Editing a minibinder against hydrogenase 3 maturation protease

The binder covered two short helical stretches and the loop between them on the hydrogenase 3 maturation protease of Escherichia coli O157:H7. One stretch was strongly acidic, while the loop and the other stretch offered hydrophobic and polar side chains.

Target sequence: TDVLLCVGNSMMGDDGAGPLLAEKCAAAPKGNWVVIDGGSAPENDIVAIRELRPTRLLIVDATDMGLNPGEIRIIDPDDIAEMFMMTTHNMPLNYLIDQLKEDIGEVIFLGIQPDIVGFYYPMTQPIKDAVETVYQRLEGWEGNGGFAQLAVEEE

Starting binder, 84 residues: SEFLKYLDPNNPEDIERFLEMFLRYVRERAEEEGISEDIVEELWPKFRIMAVMLLLNGVPPEETFRYSTKKFMKIARRKQRRRQ

Folding the sequences together gives this model.
């Protein structure tokens, strides 16, 4: 089973990227993903995700990676830990991902670089375009979905 | 440590003591492994916040210490290798 966890806050401008993706999938499903709108508190969905026994979990969130708005990258949890103060969520996502990796064979974190994050601010066009790109890639997703890894030194 | 068993995350003094233990531990380990102090100084502000958030979200103090120190050292080792 493939699970897509969408993370973010639709009231906070570009932080609504994940919720917008979930909305698109609800209106017109792509591929065979079970979609969960985790909102701003994805830790509350851990039990439900584990009960689905997914072989693959894709997590999508607006993440300040120091890139141009709308850029999309796969992010290693170790890099998230170093970048913690750049996320908009209370629970450290690196910890959540590390816990899920204990039970799930493939966990992929996909970051979308936001431009403007603010209360009631509208989502910017580059983020809407980025969400559409991710949405289209959900059909026939293989490996990292064709997205580049965030600039990480050799492993 | 006995302190970690009884740590009260709602007590600022307990949080401060936790952070002092965490920093001392990773500084000692970094020195033993030849990891530059400027790497420790770069990482500390970020990991300090991470540890506090874990404690405030109810992660047990012993688990918080183990996870935080392990992750800190993993990233510190990676940054040191990049310099070499």
């Amino acid at each position: 089973t493939d699970v897509l966890l969408c993370v973010g806050n639709s009231m906070m401008g570009d932080d609504g990227a994940g919720p917008l993706l979930a909305e698109k999938c609800a209106a017109a499903p792509k591929g065979n993903w079970v979609v969960i709108d985790g909102g701003s508190a994805p830790e509350n969905d851990i039990v439900a995700i584990r009960e689905l026994r997914p072989t693959r979990l894709l997590i999508v969130d607006a993440t300040d990676m120091g890139l141009n708005p709308g850029e999309i990258r796969i992010i290693d949890p170790d890099d998230i830990a170093e970048m913690f103060m750049m996320t908009t969520h209370n629970m450290p996502l690196n910890y959540l991902i590390d816990q899920l990796k204990e039970d799930i064979g493939e966990v992929i974190f996909l970051g979308i670089q936001p431009d403007i994050v603010g209360f009631y601010y509208p989502m910017t066009q580059p983020i809407k375009d980025a969400v559409e790109t991710v949405y289209q890639r959900l059909e026939g997703w293989e490996g990292n979905g064709g997205f580049a890894q965030l600039a990480v030194e050799e492993e | 440590s006995e302190f970690l068993k009884y740590l009260d995350p709602n007590n600022p003094e307990d949080i401060e003591r936790f952070l002092e233990m965490f920093l001392r531990y990773v500084r000692e380990r970094a020195e033993e492994e030849g990891i530059s102090e400027d790497i420790v100084e770069e990482l500390w502000p970020k990991f300090r916040i991470m540890a506090v958030m874990l404690l405030l979200n109810g992660v047990p103090p012993e688990e918080t210490f183990r996870y935080s120190t392990k992750k800190f050292m993993k990233i510190a080792r990676r940054k040191q290798r990049r310099r070499q």

All structures and binding changes here were computed, not measured in the lab. A script chose the edits, applying each set to the best binder so far, which I call the reference. The starting binder met the target mainly through helices 3 and 4.

Design 1 was F47V+Y67M+K74H+R78N. Binder Y67 had hydrogen-bonded to target N94, Y95 and D98, K74 and R78 had formed salt bridges with the acidic stretch, and F47 had grazed target A81. Set against the reference, this was a far weaker predicted binder. It could not be placed reliably. Losing a hydrogen-bond network and two positive charges together was a plausible cause.

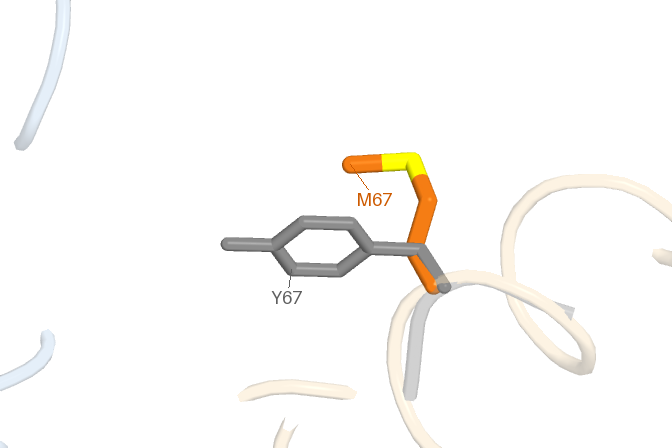
Y67M, with the old binder laid onto the new pose, the old side chain gray and the new one orange; target residues, blue elsewhere, are too distant to draw. Only one of the repeated predictions is pictured each time, with dashes for its possible hydrogen bonds; the text counts only contacts that most of the models share.

Design 2 was E42Y+M53Y+K79N+R82W. Binder E42 had sat near target E82, K79 had paired with that acid, and M53 had rested on target F84, N90 and P92. Binder R82 had no steady partner. Following these edits, the binder was predicted to bind about as strongly as before. Its Y42 and N79 hydrogen-bonded to target E82, Y53 kept only target P92, and W82 lay along target V152 to E154. Gains may have balanced losses.

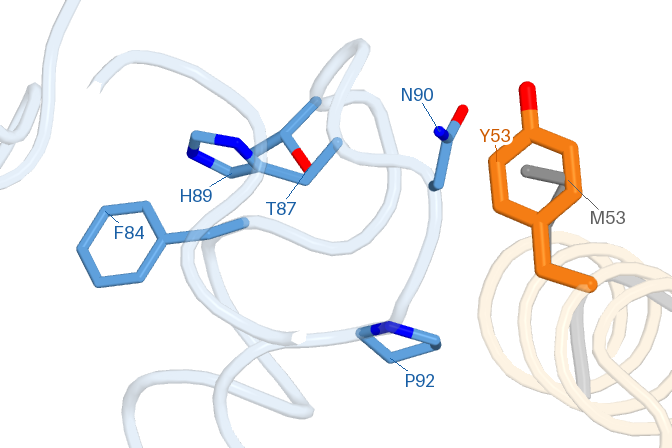
M53Y beside target F84, N90 and P92.

Design 3 was E20D+R48A+I49N+M53A. Of these residues, only I49 and M53 had touched the target, sharing its F84. Modeling suggested that the binder roughly retained its affinity. Its N49 brushed target M86 and T88, while A53 met target T88 and P92, so a long side chain at 53 seemed dispensable.

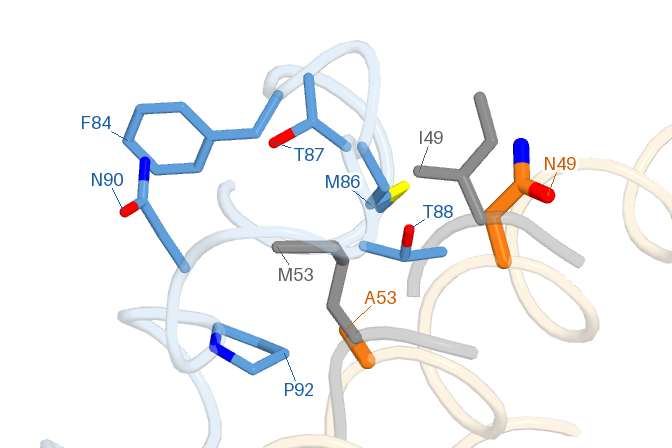
M53A+I49N beside target F84, M86, T88 and P92.

Design 4 was M53A+R78K+Q80W. Binder M53 had lain on the target loop, R78 had bridged target D79 and E82, and Q80 had no lasting contact. Predicted binding was judged about equal to the reference's. Binder A53 again met target T88 and P92, K78 kept only the bridge to target D79, and W80 found no partner. Lysine apparently preserved enough of the attraction.

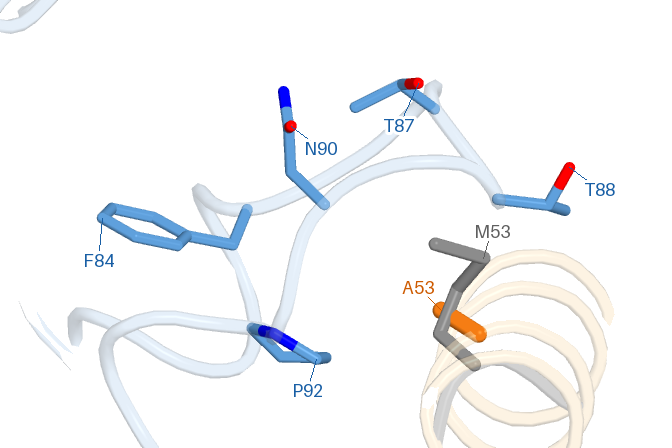
M53A beside target F84, T88 and P92.

Design 5 was I49V+E63R+Y67K+R82N. Binder E63 and Y67 had both hydrogen-bonded to target Y95, and I49 had touched target F84. This variant was a much weaker modeled binder than the reference, with no dependable pose. Lysine cannot reproduce tyrosine's flat ring and hydroxyl, which made Y67K a suspect among the four edits.

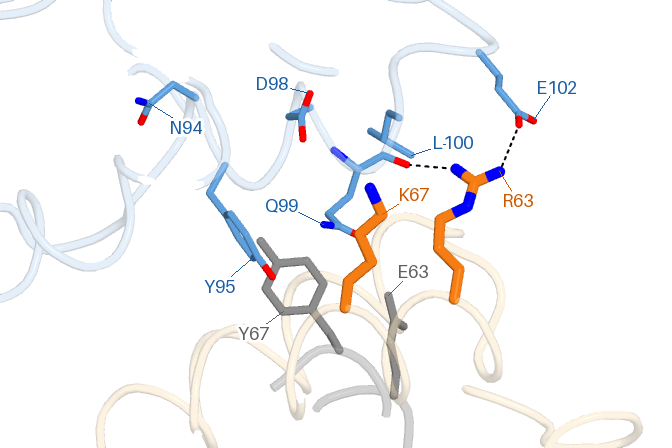
Y67K+E63R beside target N94, Y95 and D98.

Design 6 was K46R+E63L+K71Q+R82H. Binder K46 had hydrogen-bonded to the backbone of target E82, and E63 to target Y95, while K71 had bridged target D78 and D98. Following the edits, the binder was expected to bind far more weakly. Its placement was uncertain. Neutral glutamine at 71 may have broken an electrostatic link between the target's two helical stretches.

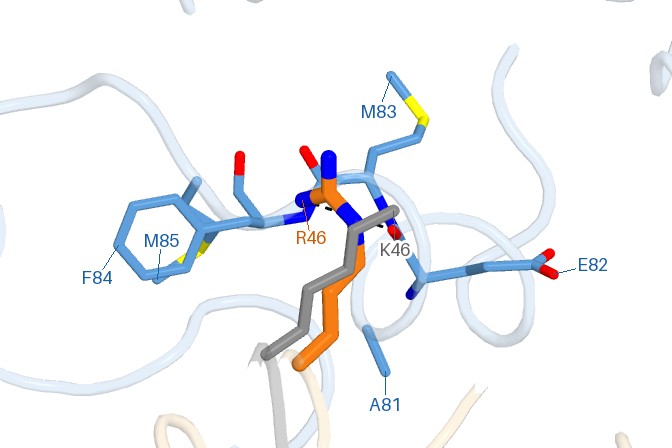
K46R beside target A81 to M85.

Design 7 was S1Q+L54M+N57F+R78K. Binder L54 had nestled against target P92 and Y95, N57 against target M91, and R78 had paired with the acidic stretch. Modeling suggested that the binder lost affinity, and gave no trustworthy pose. Since design 4 had tolerated R78K, the altered shapes at 54 and 57 were likelier causes.

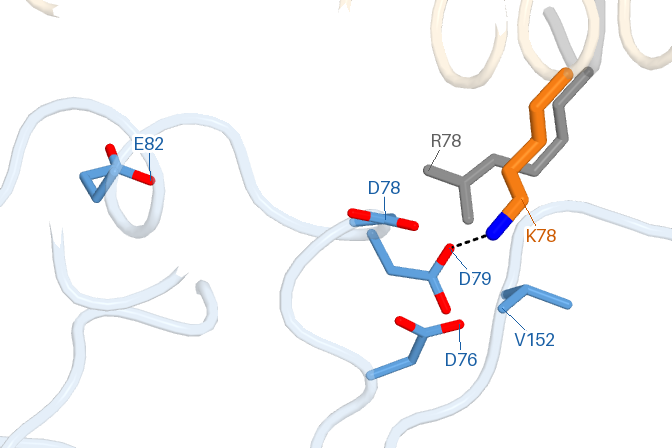
R78K beside target D76, D79 and E82.

Design 8 was I49G+K74S+I75V. Binder I49 had touched target F84, while K74 and I75 had leaned on target D78, the lysine adding a salt bridge. Predicted binding was judged slightly worse. Binder S74 hydrogen-bonded to target D78, V75 touched target D78 and E82, and G49 had no steady partner. Binder M53 lost target F84 and N90, and R78 lost target E82, perhaps explaining the dip.

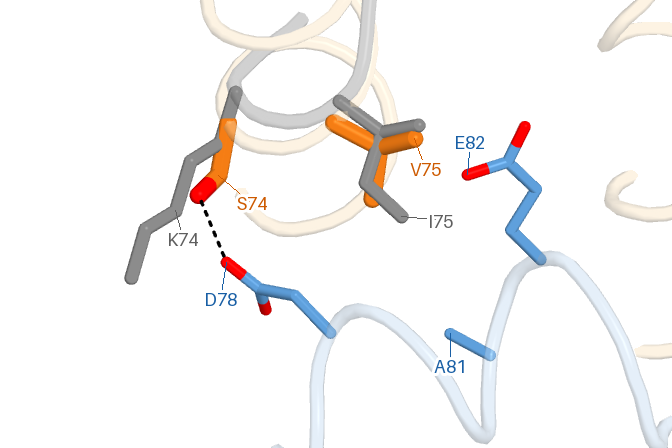
I75V+K74S beside target D78, A81 and E82.

Design 9 was I49G+M53A+K74S+I75V, repeating those edits and also trimming the methionine that had covered target F84, N90 and P92. It was a slightly stronger predicted binder than the reference, and replaced it. Binder A53 sat against target T88 and P92, while S74 and V75 held target D78. Only M53A separated this from design 8, so alanine helped in this background, possibly by fitting the target loop more easily.

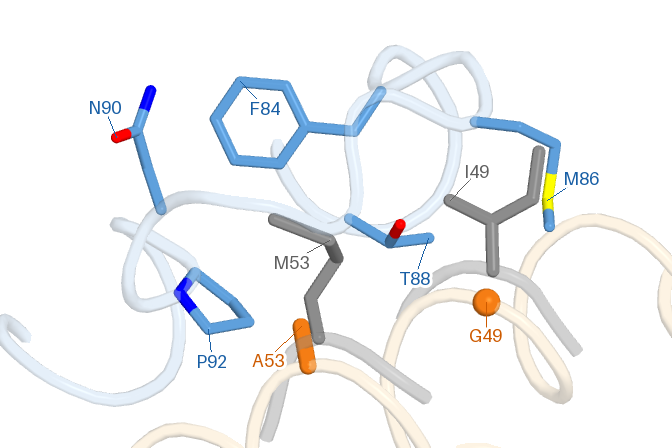
M53A+I49G beside target F84, T88 and P92.

Design 10 was D38S+G49M+R78K. Only R78 had held a steady partner, target D79. Following these edits, computed binding was about as strong as before. Binder M49 reached target M86, and K78 bridged target D76 and D79, but the added contacts brought no clear benefit.

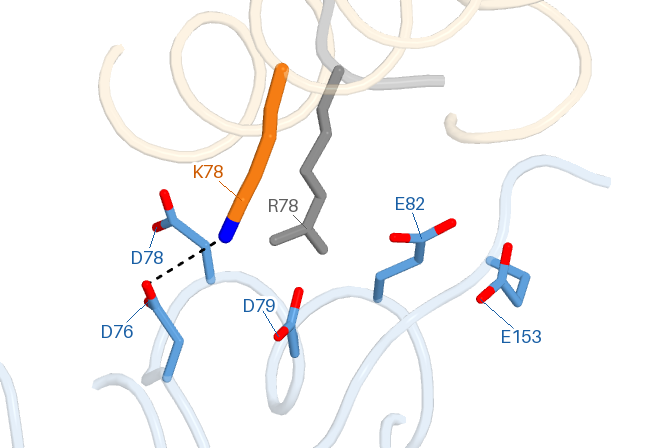
R78K beside target D76, D78 and D79.

Design 11 was Y6G+N10G+S36P+R78K. Again only R78 had engaged the target, at its D79. Modeling suggested that the binder gained a little affinity, and all four edits were carried forward. Binder K78 bridged target D76 and D79, and K46 touched target M85. Design 10 had shown these contacts too, so they did not explain the gain.

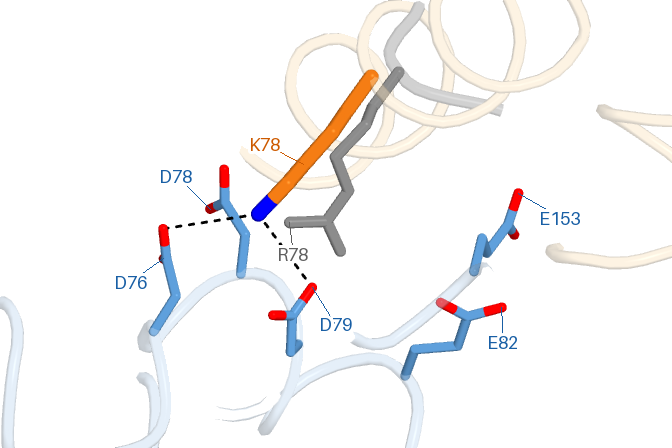
R78K beside target D76, D79 and E153.

Design 12 was M50I+L54M+S74K+V75I. Binder M50 and L54 had pressed on target P92, and S74 and V75 had contacted target D78. Its modeled binding was judged far worse, and no reliable arrangement emerged. The edits at 74 and 75 merely restored starting residues, so disturbed hydrophobic packing around the target proline seemed the likelier cause.

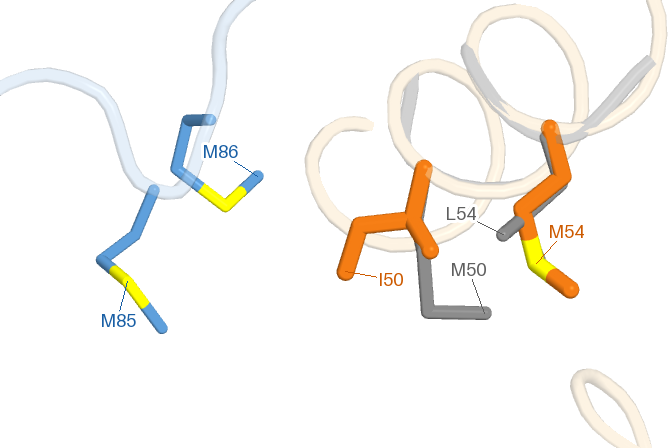
M50I+L54M near target M85 and M86, with the old binder laid onto the new pose.

Design 13 was G49K+E63T+Y67R+R82H. Binder G49 had skimmed target M85, E63 and Y67 had held target Y95, and R82 by now contacted target D79 and V152. Against the reference, this was a far weaker predicted binder. Its contacts could not be assigned with confidence. Another large drop on replacing Y67 pointed to the tyrosine, without isolating it.

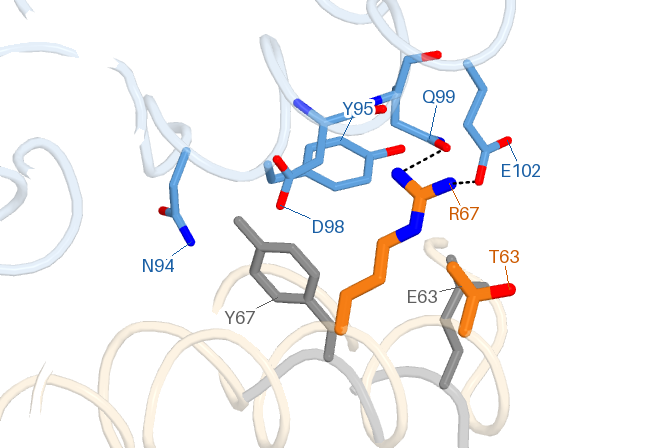
Y67R+E63T beside target N94, Y95 and D98.

Design 14 was F47L alone. The phenylalanine had only grazed target A81 and M85. Following this edit, the binder was predicted to bind more strongly and became the reference. Its L47 still only brushed target A81, while N57 gained a hydrogen bond to the backbone of target H89 and K46 lost target M85. The smaller hydrophobic side chain may have let helix 3 settle better.

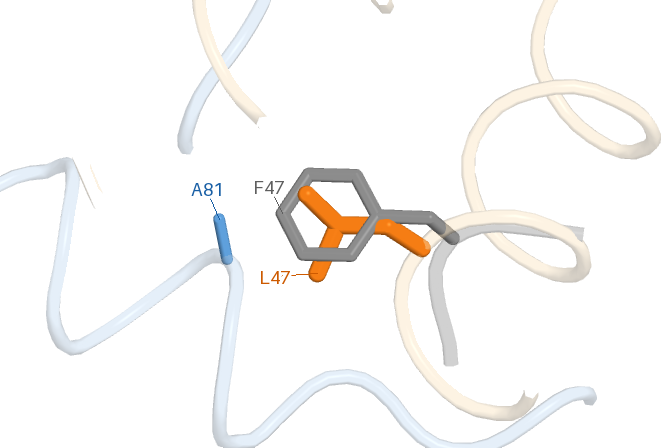
F47L beside target A81.

Design 15 was L23R+E31R+I39V, all at positions without steady target contact. Modeling suggested a slight gain in affinity, making this the reference. The new residues found no partners either, and binder N57 lost its bond to target H89. The contacts offered no explanation, though added positive charge might have suited the acidic target.

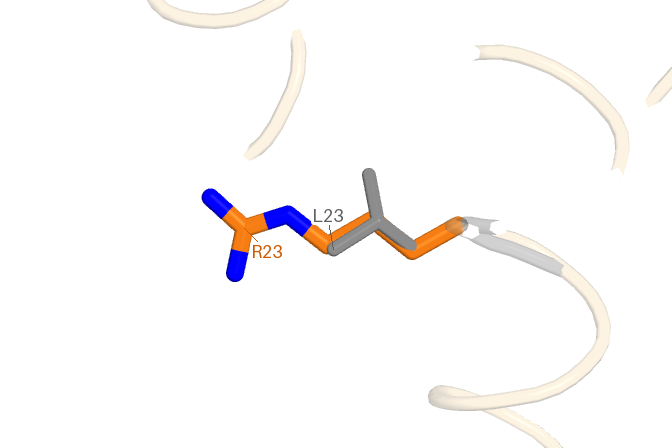
L23R, with no target residue near enough to draw.

Design 16 was E13R+E28R+E42K+F65Y. Only E42 had been at the interface, near the like charge of target E82. Predicted binding was judged roughly equivalent, and the reference stayed. Binder K42 just reached target E155, and the other new residues had no partners. More positive charge was apparently not sufficient.

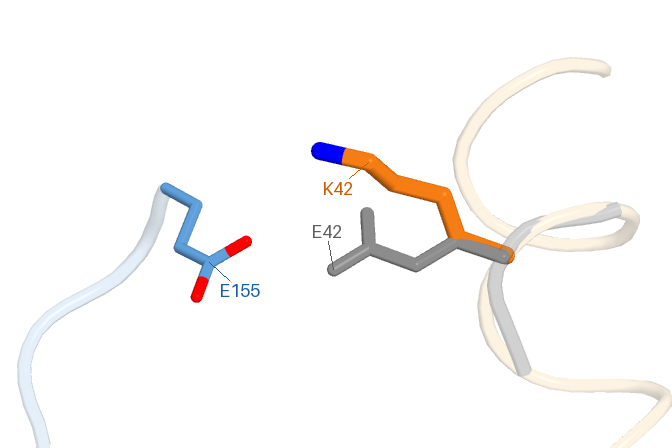
E42K beside target E155.

Design 17 was E42R+L47F+A53M+V75I. Binder E42 had been near target E82, L47 near target A81, A53 on target F84 and P92, and V75 on target D78 and E82. This was a far weaker modeled binder than the reference. Its R42 formed a salt bridge with target E155 and M53 added target N90, but L43 lost its packing and K46 its salt bridge with target E82. Undoing the helpful trims at 47 and 53 probably outweighed the new contacts.

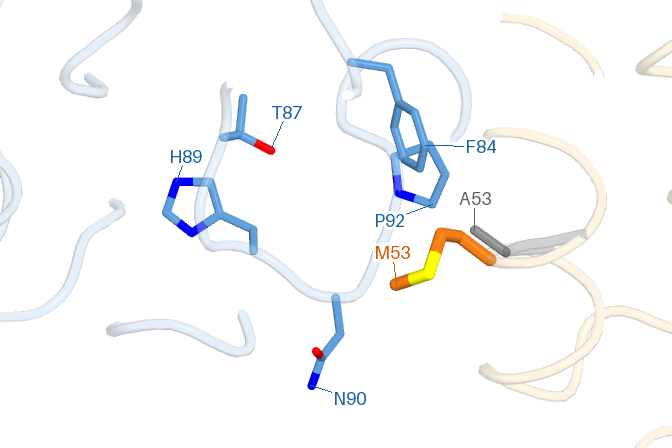
A53M beside target F84, N90 and P92.

The overall best was design 15, carrying Y6G+N10G+L23R+E31R+S36P+I39V+F47L+I49G+M53A+K74S+I75V+R78K. Its predicted binding was far better than the starting binder's, with moderate confidence in the modeled interface.

Final sequence: SEFLKGLDPGNPEDIERFLEMFRRYVRERAREEGIPEDVVEELWPKLRGMAVALLLNGVPPEETFRYSTKKFMSVARKKQRRRQ

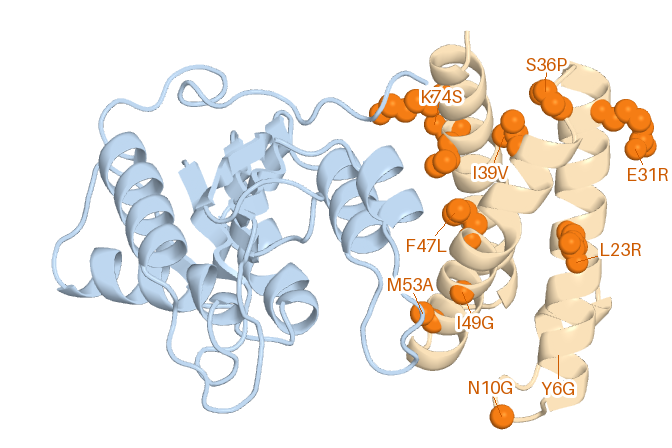
The final complex, with the target pale blue, the binder pale orange and side chains that differ from the start as orange spheres.

Overall, the predictions favored hydrophobic M50, L54 and V59 on the binder over target M91, P92 and Y95, with binder Y67 hydrogen-bonding to target N94, Y95 and D98. They favored positive side chains at binder positions 46, 71, 78, 79 and 82 facing the target's acids, although serine sufficed at 74. The best-isolated preferences were for less bulk: leucine at binder 47 and, alongside G49, S74 and V75, alanine at 53. They argued against replacing binder Y67, neutralizing its K71 or reshaping its M50, L54 and N57, though each of those warnings came from combined edits.